The surface this nanobody covers on RutF, an NADH-dependent FMN reductase from Gordonia, takes in a short helix, an exposed strand, an acidic loop and a tail rich in proline and arginine. All structures and changes in binding described here are predictions, not measurements.

Target sequence: MPTQAFDHDAFKKAVGQFPSGLTIVTGVDDGRPHGMTLQSFMSLSLEPALIAIAPARTSTTWPVIAETGSFAVNILSEQHSELARKFASSGGDRFESLDYTTTYTGNPILGETVTWFDCRIADILDGGDHVIVLGEVLELGQAEESTPREPIIFHRSGFRRLAEPTPPSFPRPQPPELTRRRIAPAGHPALPTRRPPVHRERGDQ

Starting nanobody: QVQLVESGGGLVQAGGSLRLSCAASGFTSIILIMYWYRQAPGKEREWVAAIGYYTGKTEYADSVKGRFTISRDNAKNTVYLQMNSLKPEDTAVYYCYVRSIYEYWGQGTQVTVSA

A model of the two together, with the target as the first chain:
Amino acid sequence: MPTQAFDHDAFKKAVGQFPSGLTIVTGVDDGRPHGMTLQSFMSLSLEPALIAIAPARTSTTWPVIAETGSFAVNILSEQHSELARKFASSGGDRFESLDYTTTYTGNPILGETVTWFDCRIADILDGGDHVIVLGEVLELGQAEESTPREPIIFHRSGFRRLAEPTPPSFPRPQPPELTRRRIAPAGHPALPTRRPPVHRERGDQ
Amino acid sequence: QVQLVESGGGLVQAGGSLRLSCAASGFTSIILIMYWYRQAPGKEREWVAAIGYYTGKTEYADSVKGRFTISRDNAKNTVYLQMNSLKPEDTAVYYCYVRSIYEYWGQGTQVTVSA
């Protein structure tokens, strides 16, 4: 490699200028919940419905979640700053005294999130000292507009809040009621199943 | 150019052993879980075993627990099925299977167990 024009600190500082949300990625292995705080989340595709996350290869939690074949992404609200720190640090029982619900896959969905996605792992790609994980969304949920959750913002290595919006010059529409929506793709074994496989065409895809 | 190629099938007497292999090529991603399925004549294809990439966690169908052992070599993207104490009801075409965005099946390898 040629000598870079910048060091790791310069790189981190430049990247940190891009604001992001923050997530806790969760999974379940043998009935035990696991989770890790993760900044790197992006939407990817509408058809199929895909998101991406990028865990570090040094994570000890990601291999446990990955081996199950599925994971959930919990988009954190401003109420979650302590929880985000808890799931970013090592040690302790991250789920002790924590209330959560579960999805069809059994993955934990944390309370008071802005939104969440429950995914099967579609691909895991090389990303240097990270992996890029493609998640096919099986189920998602959002907070009701009548009880909105403001997202936690991660910017310049710190937690931030969105500013109050500029008042509109005309009345806002009434928000729709949010319900859990399940997207259960047919013939989709994230885990071993008894279902007969669909006939597949021979040849390259 | 993605391919799954099984090998190691054959004819064996009841109580015997066989070792199947499935080499995966053309994948540019980590193959998280590799599976074995089998299909006996006149029956639906059924799951046999699975193995994970990171921890090597294994799972088996009840009908093969204690007799079959799945393993993998991550450097070679190859999965193996060691089949011991074979029974006539294990006679089937054995397929390896991988799912990413798409589903991939091998061509299969025949295992025949005579009484």

Numbering runs sequentially along each chain, without an antibody scheme. At the start, the binder's CDR1 pairs with the target strand at I124, CDR2 hydrogen-bonds to helix residue E67, and CDR3 meets R120 and A122. Each candidate is compared with its parent, the best design up to that point.

For Y to Q at position 53 with G to L at position 56, the prediction is that binding goes down. In the parent, Y53 makes a backbone hydrogen bond to target E67, which G56 only grazes. Leucine may crowd this CDR2 turn, but the candidate has no reliable pose to show it.

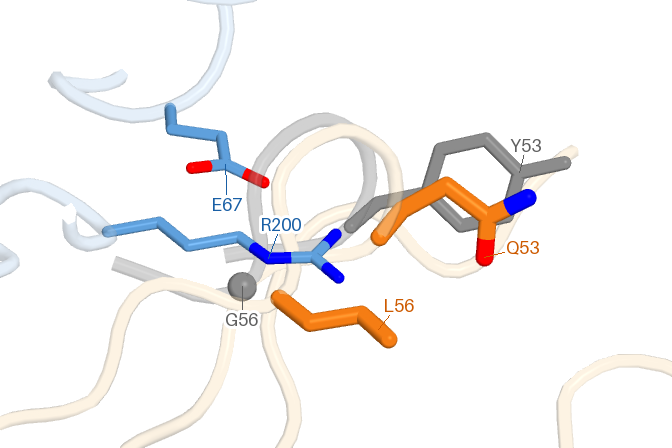
Y to Q at position 53 and G to L at position 56 near E67 and R200, with old side chains gray, new ones orange and target residues blue. Dashes in these pictures mark polar contacts in a single prediction; the discussion ignores those that don't recur across predictions.

Predicted affinity following I to M at position 30 and Y to D at position 54 turns out far lower. Binder I30 lies against target I124, and Y54 against P63 and A66. No clear pose emerges, though aspartate would plausibly suit neither that nonpolar patch nor the nearby charge of E67.

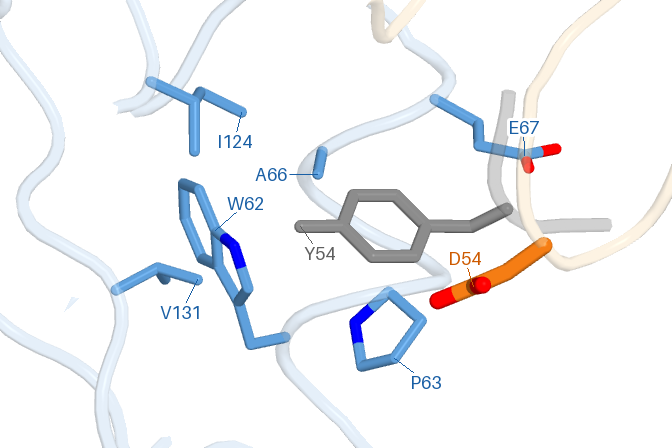
Y to D at position 54, with target P63, A66 and E67.

The candidate carrying G to R at position 52, Y to F at position 97 and S to H at position 100 is expected to bind less tightly than the parent. Of the original residues, only S100 has a firm contact, a backbone hydrogen bond to target R120. The new arrangement is uncertain, leaving the loss unexplained.

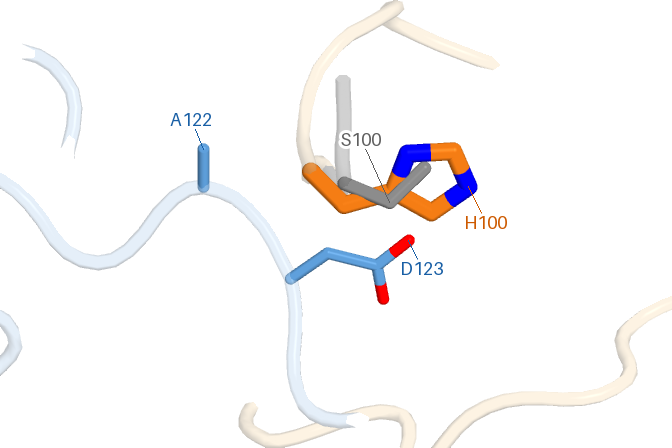
S to H at position 100, beside target A122 and D123.

What I to W at position 33, Y to T at position 53 and Y to L at position 54 do to predicted binding is strengthen it greatly. Where I33 only brushed the target, W33 rests on E67 and hydrogen-bonds to its backbone, using both the broad face and the NH of its ring. T53 and L54 keep their backbone bonds to E67, and L54 lies against P63 and E67.

The binder shifts, so that its T55 gains packing on target P63 and V64 and another hydrogen bond to E67. Its R99 leaves the like charge of R120, while some strand packing is lost. A closer fit around the helix probably explains the gain, though no single substitution can be credited. This candidate becomes the parent.

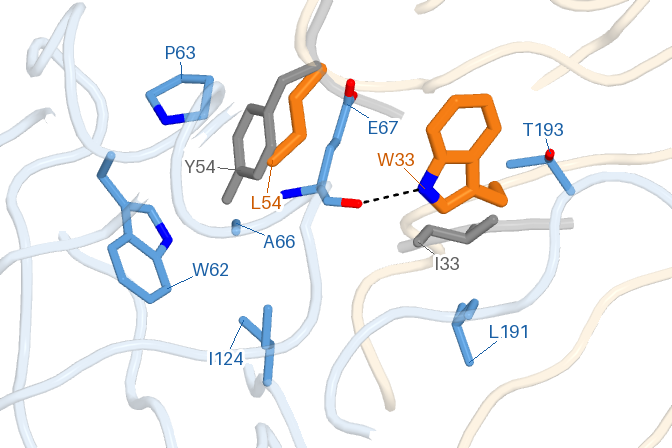
Y to L at position 54 and I to W at position 33, with target P63, A66 and E67.

With T to H at position 28 and Y to L at position 35, the binder's modelled hold loosens. Both threonine and histidine merely skim target L125, and position 35 now has no lasting contact with either side chain. The pose moves, but these contacts do not account for the decline.

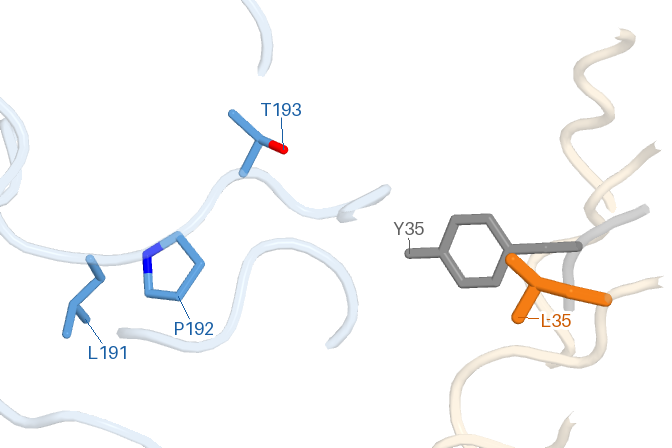
Y to L at position 35, near target L191, P192 and T193.

The computed call for T to K at position 55 with E to M at position 103 is sharply reduced binding. E103 has no stable target contact, whereas T55 fits against P63 and V64 and hydrogen-bonds to E67. The pose is unresolved, but a long lysine may fit this spot poorly despite its complementary charge.

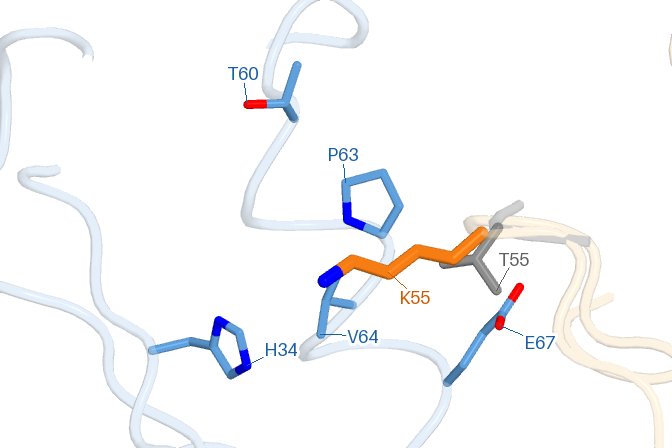
T to K at position 55, laid onto the parent's pose, with target P63, V64 and E67.

After L to F at position 32, Y to F at position 35 and G to L at position 52, expected affinity is much lower. Binder L32 spans helix and strand, touching A66 and I124, while G52 sits at the edge of E67. Added bulk at either site could disturb the fit, though no dependable pose confirms this.

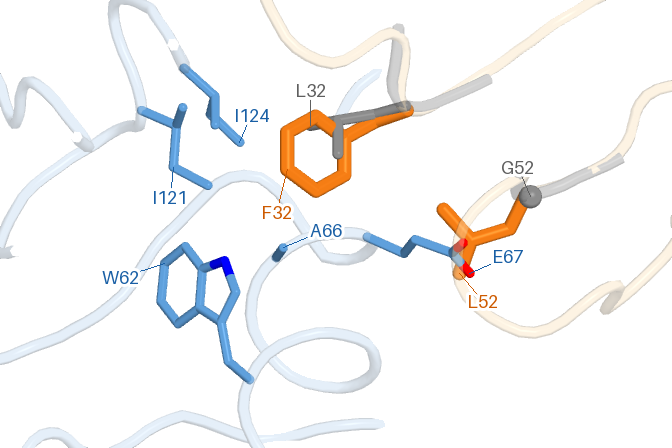
L to F at position 32 and G to L at position 52, laid onto the parent's pose, with target A66, E67 and I124.

A variant with G to P at position 56 and I to D at position 101 may well bind far less tightly, the prediction suggests. Its placement is uncertain. Proline restricts the CDR2 backbone, and aspartate could put like charges together where binder I101 rests on target D123.

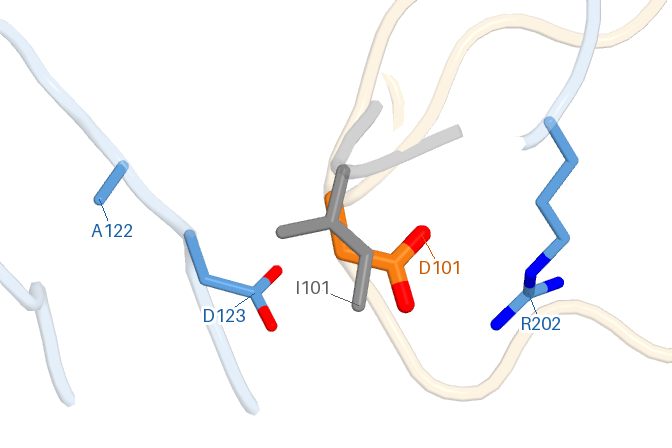
I to D at position 101, with target A122, D123 and R202.

Together, L to H at position 54, G to H at position 56 and K to N at position 57 greatly weaken predicted binding. The parent's K57 forms salt bridges with target D29 and D30, which neutral asparagine cannot do. Packing on P63 may also suffer, but the model settles on no pose.

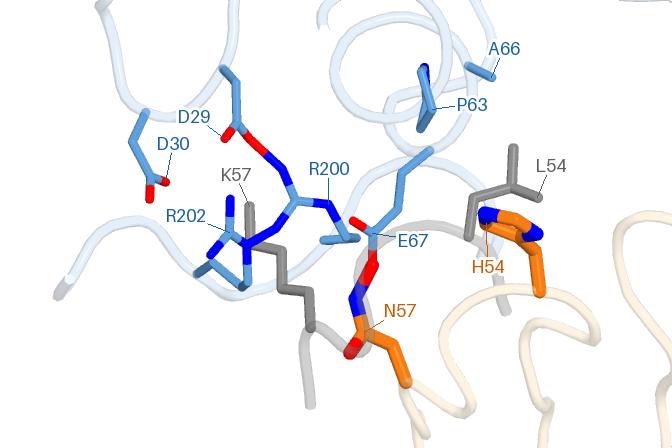
L to H at position 54 and K to N at position 57, with target D29, D30, P63 and E67.

Given I to L at position 30, G to Y at position 52 and R to M at position 99, the hold is expected to loosen considerably. Binder I30 pairs backbones with I124 and lies on I124 and L125, while R99 only grazes P197. Without a credible pose, altered strand packing cannot be distinguished from crowding at position 52.

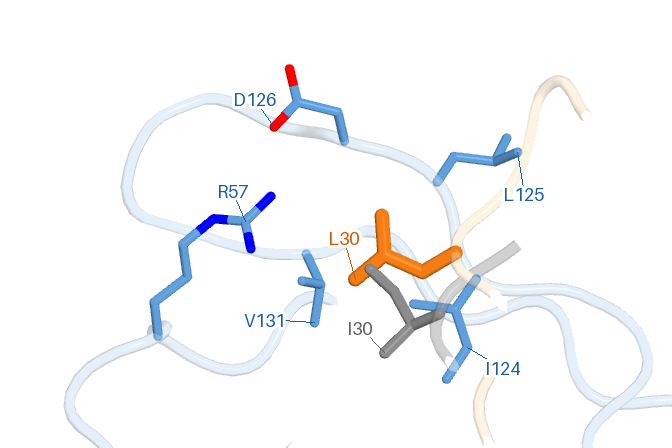
I to L at position 30, with target I124, L125 and V131.

For S to N at position 29 with G to S at position 52, computed binding is far down. N29 keeps serine's hydrogen bond to target D123 and adds packing, and S52 still just brushes E67. Yet the binder moves: T53 and L54 lose their backbone bonds to E67, T55 leaves P63, and R99 returns beside the like-charged R120. A new backbone bond from S100 to R120 apparently cannot make up for this.

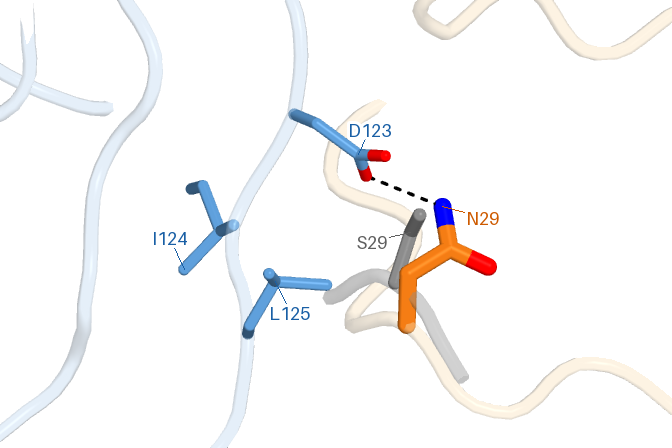
S to N at position 29, with target D123, I124 and L125.

Modelled affinity following W to A at position 33, G to R at position 52 and L to Y at position 54 comes out much lower. Alanine cannot reproduce the tryptophan's packing or side-chain hydrogen bond at target E67. That is a plausible cause, but two neighbors also grow and the pose is undetermined.

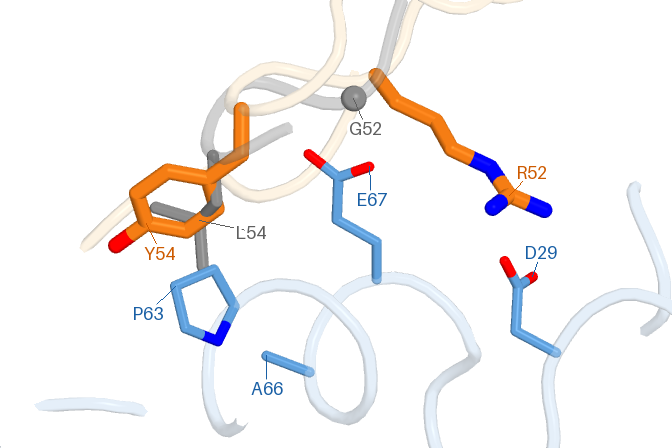
L to Y at position 54 and G to R at position 52, with target P63, A66 and E67.

The combination of I to T at position 30, Y to F at position 35 and L to I at position 54 is predicted to bind far less tightly than the parent. Threonine offers target I124 less nonpolar surface, and isoleucine moves a branch toward the backbone that bonds to E67. Either might matter, as no trustworthy pose is available.

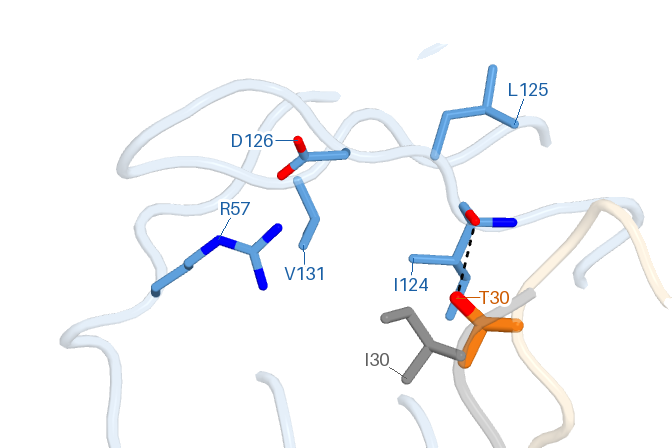
I to T at position 30, with target I124, L125 and V131.

The expected effect of Y to W at position 35 and K to Y at position 57 is to weaken binding. The pose shifts, and neither new ring finds a lasting contact. Loss of the lysine's salt bridges to target D29 and D30 is the likeliest reason.

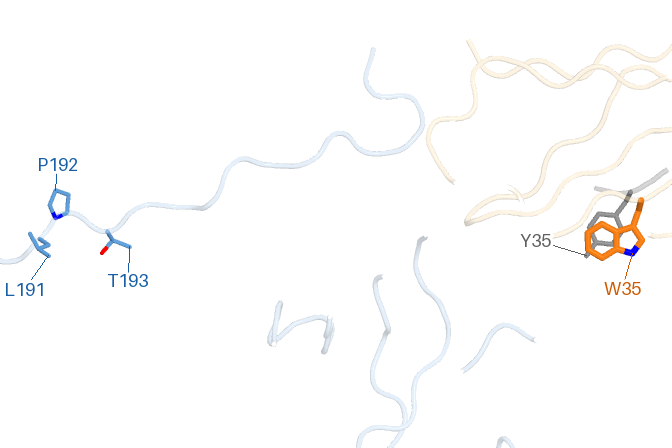
Y to W at position 35, near target L191, P192 and T193.

Provided I to V at position 101 and Y to N at position 102 are present, the predicted hold tightens. Valine rests on target D123 as isoleucine did, and position 102 still makes no persistent contact. The benefit seems indirect: the binder shifts, bringing its Y35 onto P196 and its E59 into a salt bridge with R195, although K57 nears the like charge of R194. Both substitutions pass into the new parent.

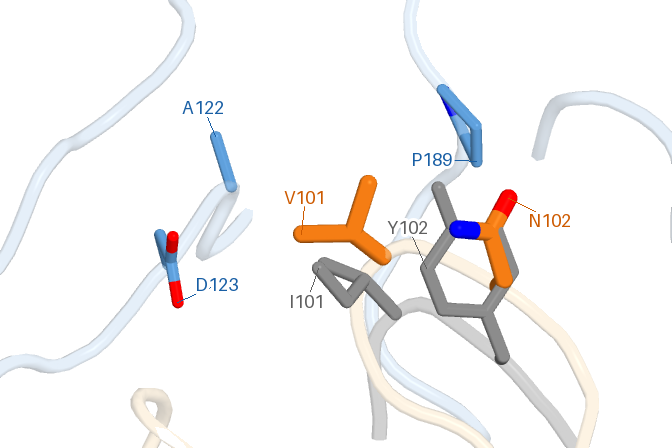
I to V at position 101 and Y to N at position 102, with target A122, D123 and P189.

The prediction for Y to D at position 35 with T to N at position 53 is reduced binding. In this parent, Y35 hydrogen-bonds to the backbone of target T193 and lies on P196; the short aspartate does neither. N53 retains the backbone bond to E67. The lost tail contacts probably outweigh those gained as the binder moves, R99 with T193 and V101 with A122.

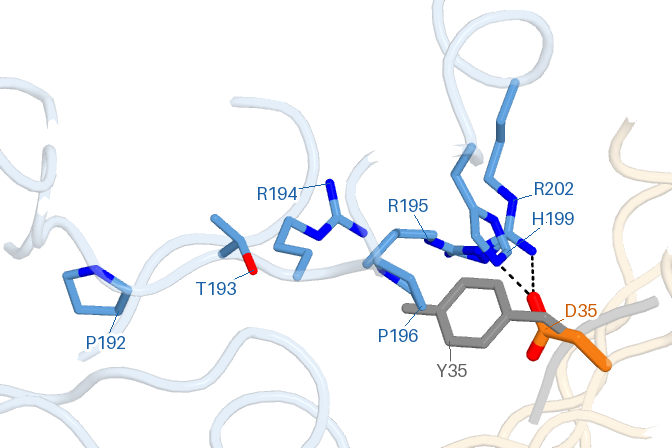
Y to D at position 35, with target T193, R195 and P196.

The best design overall carries W33, T53, L54, V101 and N102. It is predicted to bind far better than the starting nanobody, with moderate confidence in its interface.

Best design: QVQLVESGGGLVQAGGSLRLSCAASGFTSIILWMYWYRQAPGKEREWVAAIGTLTGKTEYADSVKGRFTISRDNAKNTVYLQMNSLKPEDTAVYYCYVRSVNEYWGQGTQVTVSA

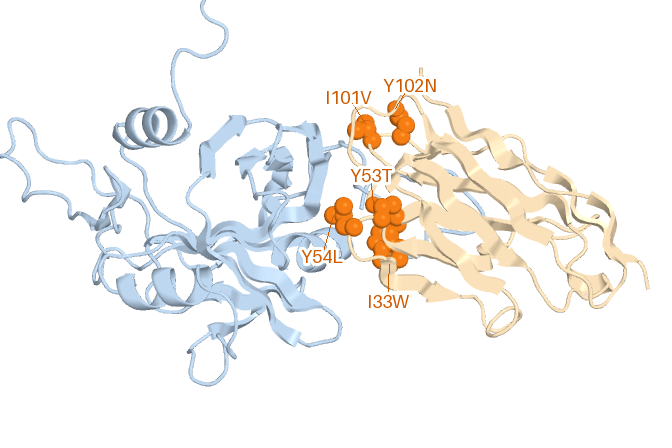
The whole complex, with the target pale blue, the binder pale orange and side chains that differ from the start as orange spheres.

The predictions favor a binder that closely surrounds target E67, with tryptophan at position 33, backbone hydrogen bonds from positions 53 to 55, leucine at 54 against P63, and a small hydroxyl side chain at 55. Along the target strand, they favor serine at 29 for D123 and aliphatic residues at 30, 32 and 101. Charges are paired by binder K57 with D29 and D30 and by E59 with R195, while binder Y35, Y37 and W47 lie against the tail.

They disfavor replacing the glycines at 52 and 56, putting acidic residues at 54 or 101, removing the charge at 57, and changing I30 or Y35. Because every substitution comes with others, these preferences remain inferences from combinations.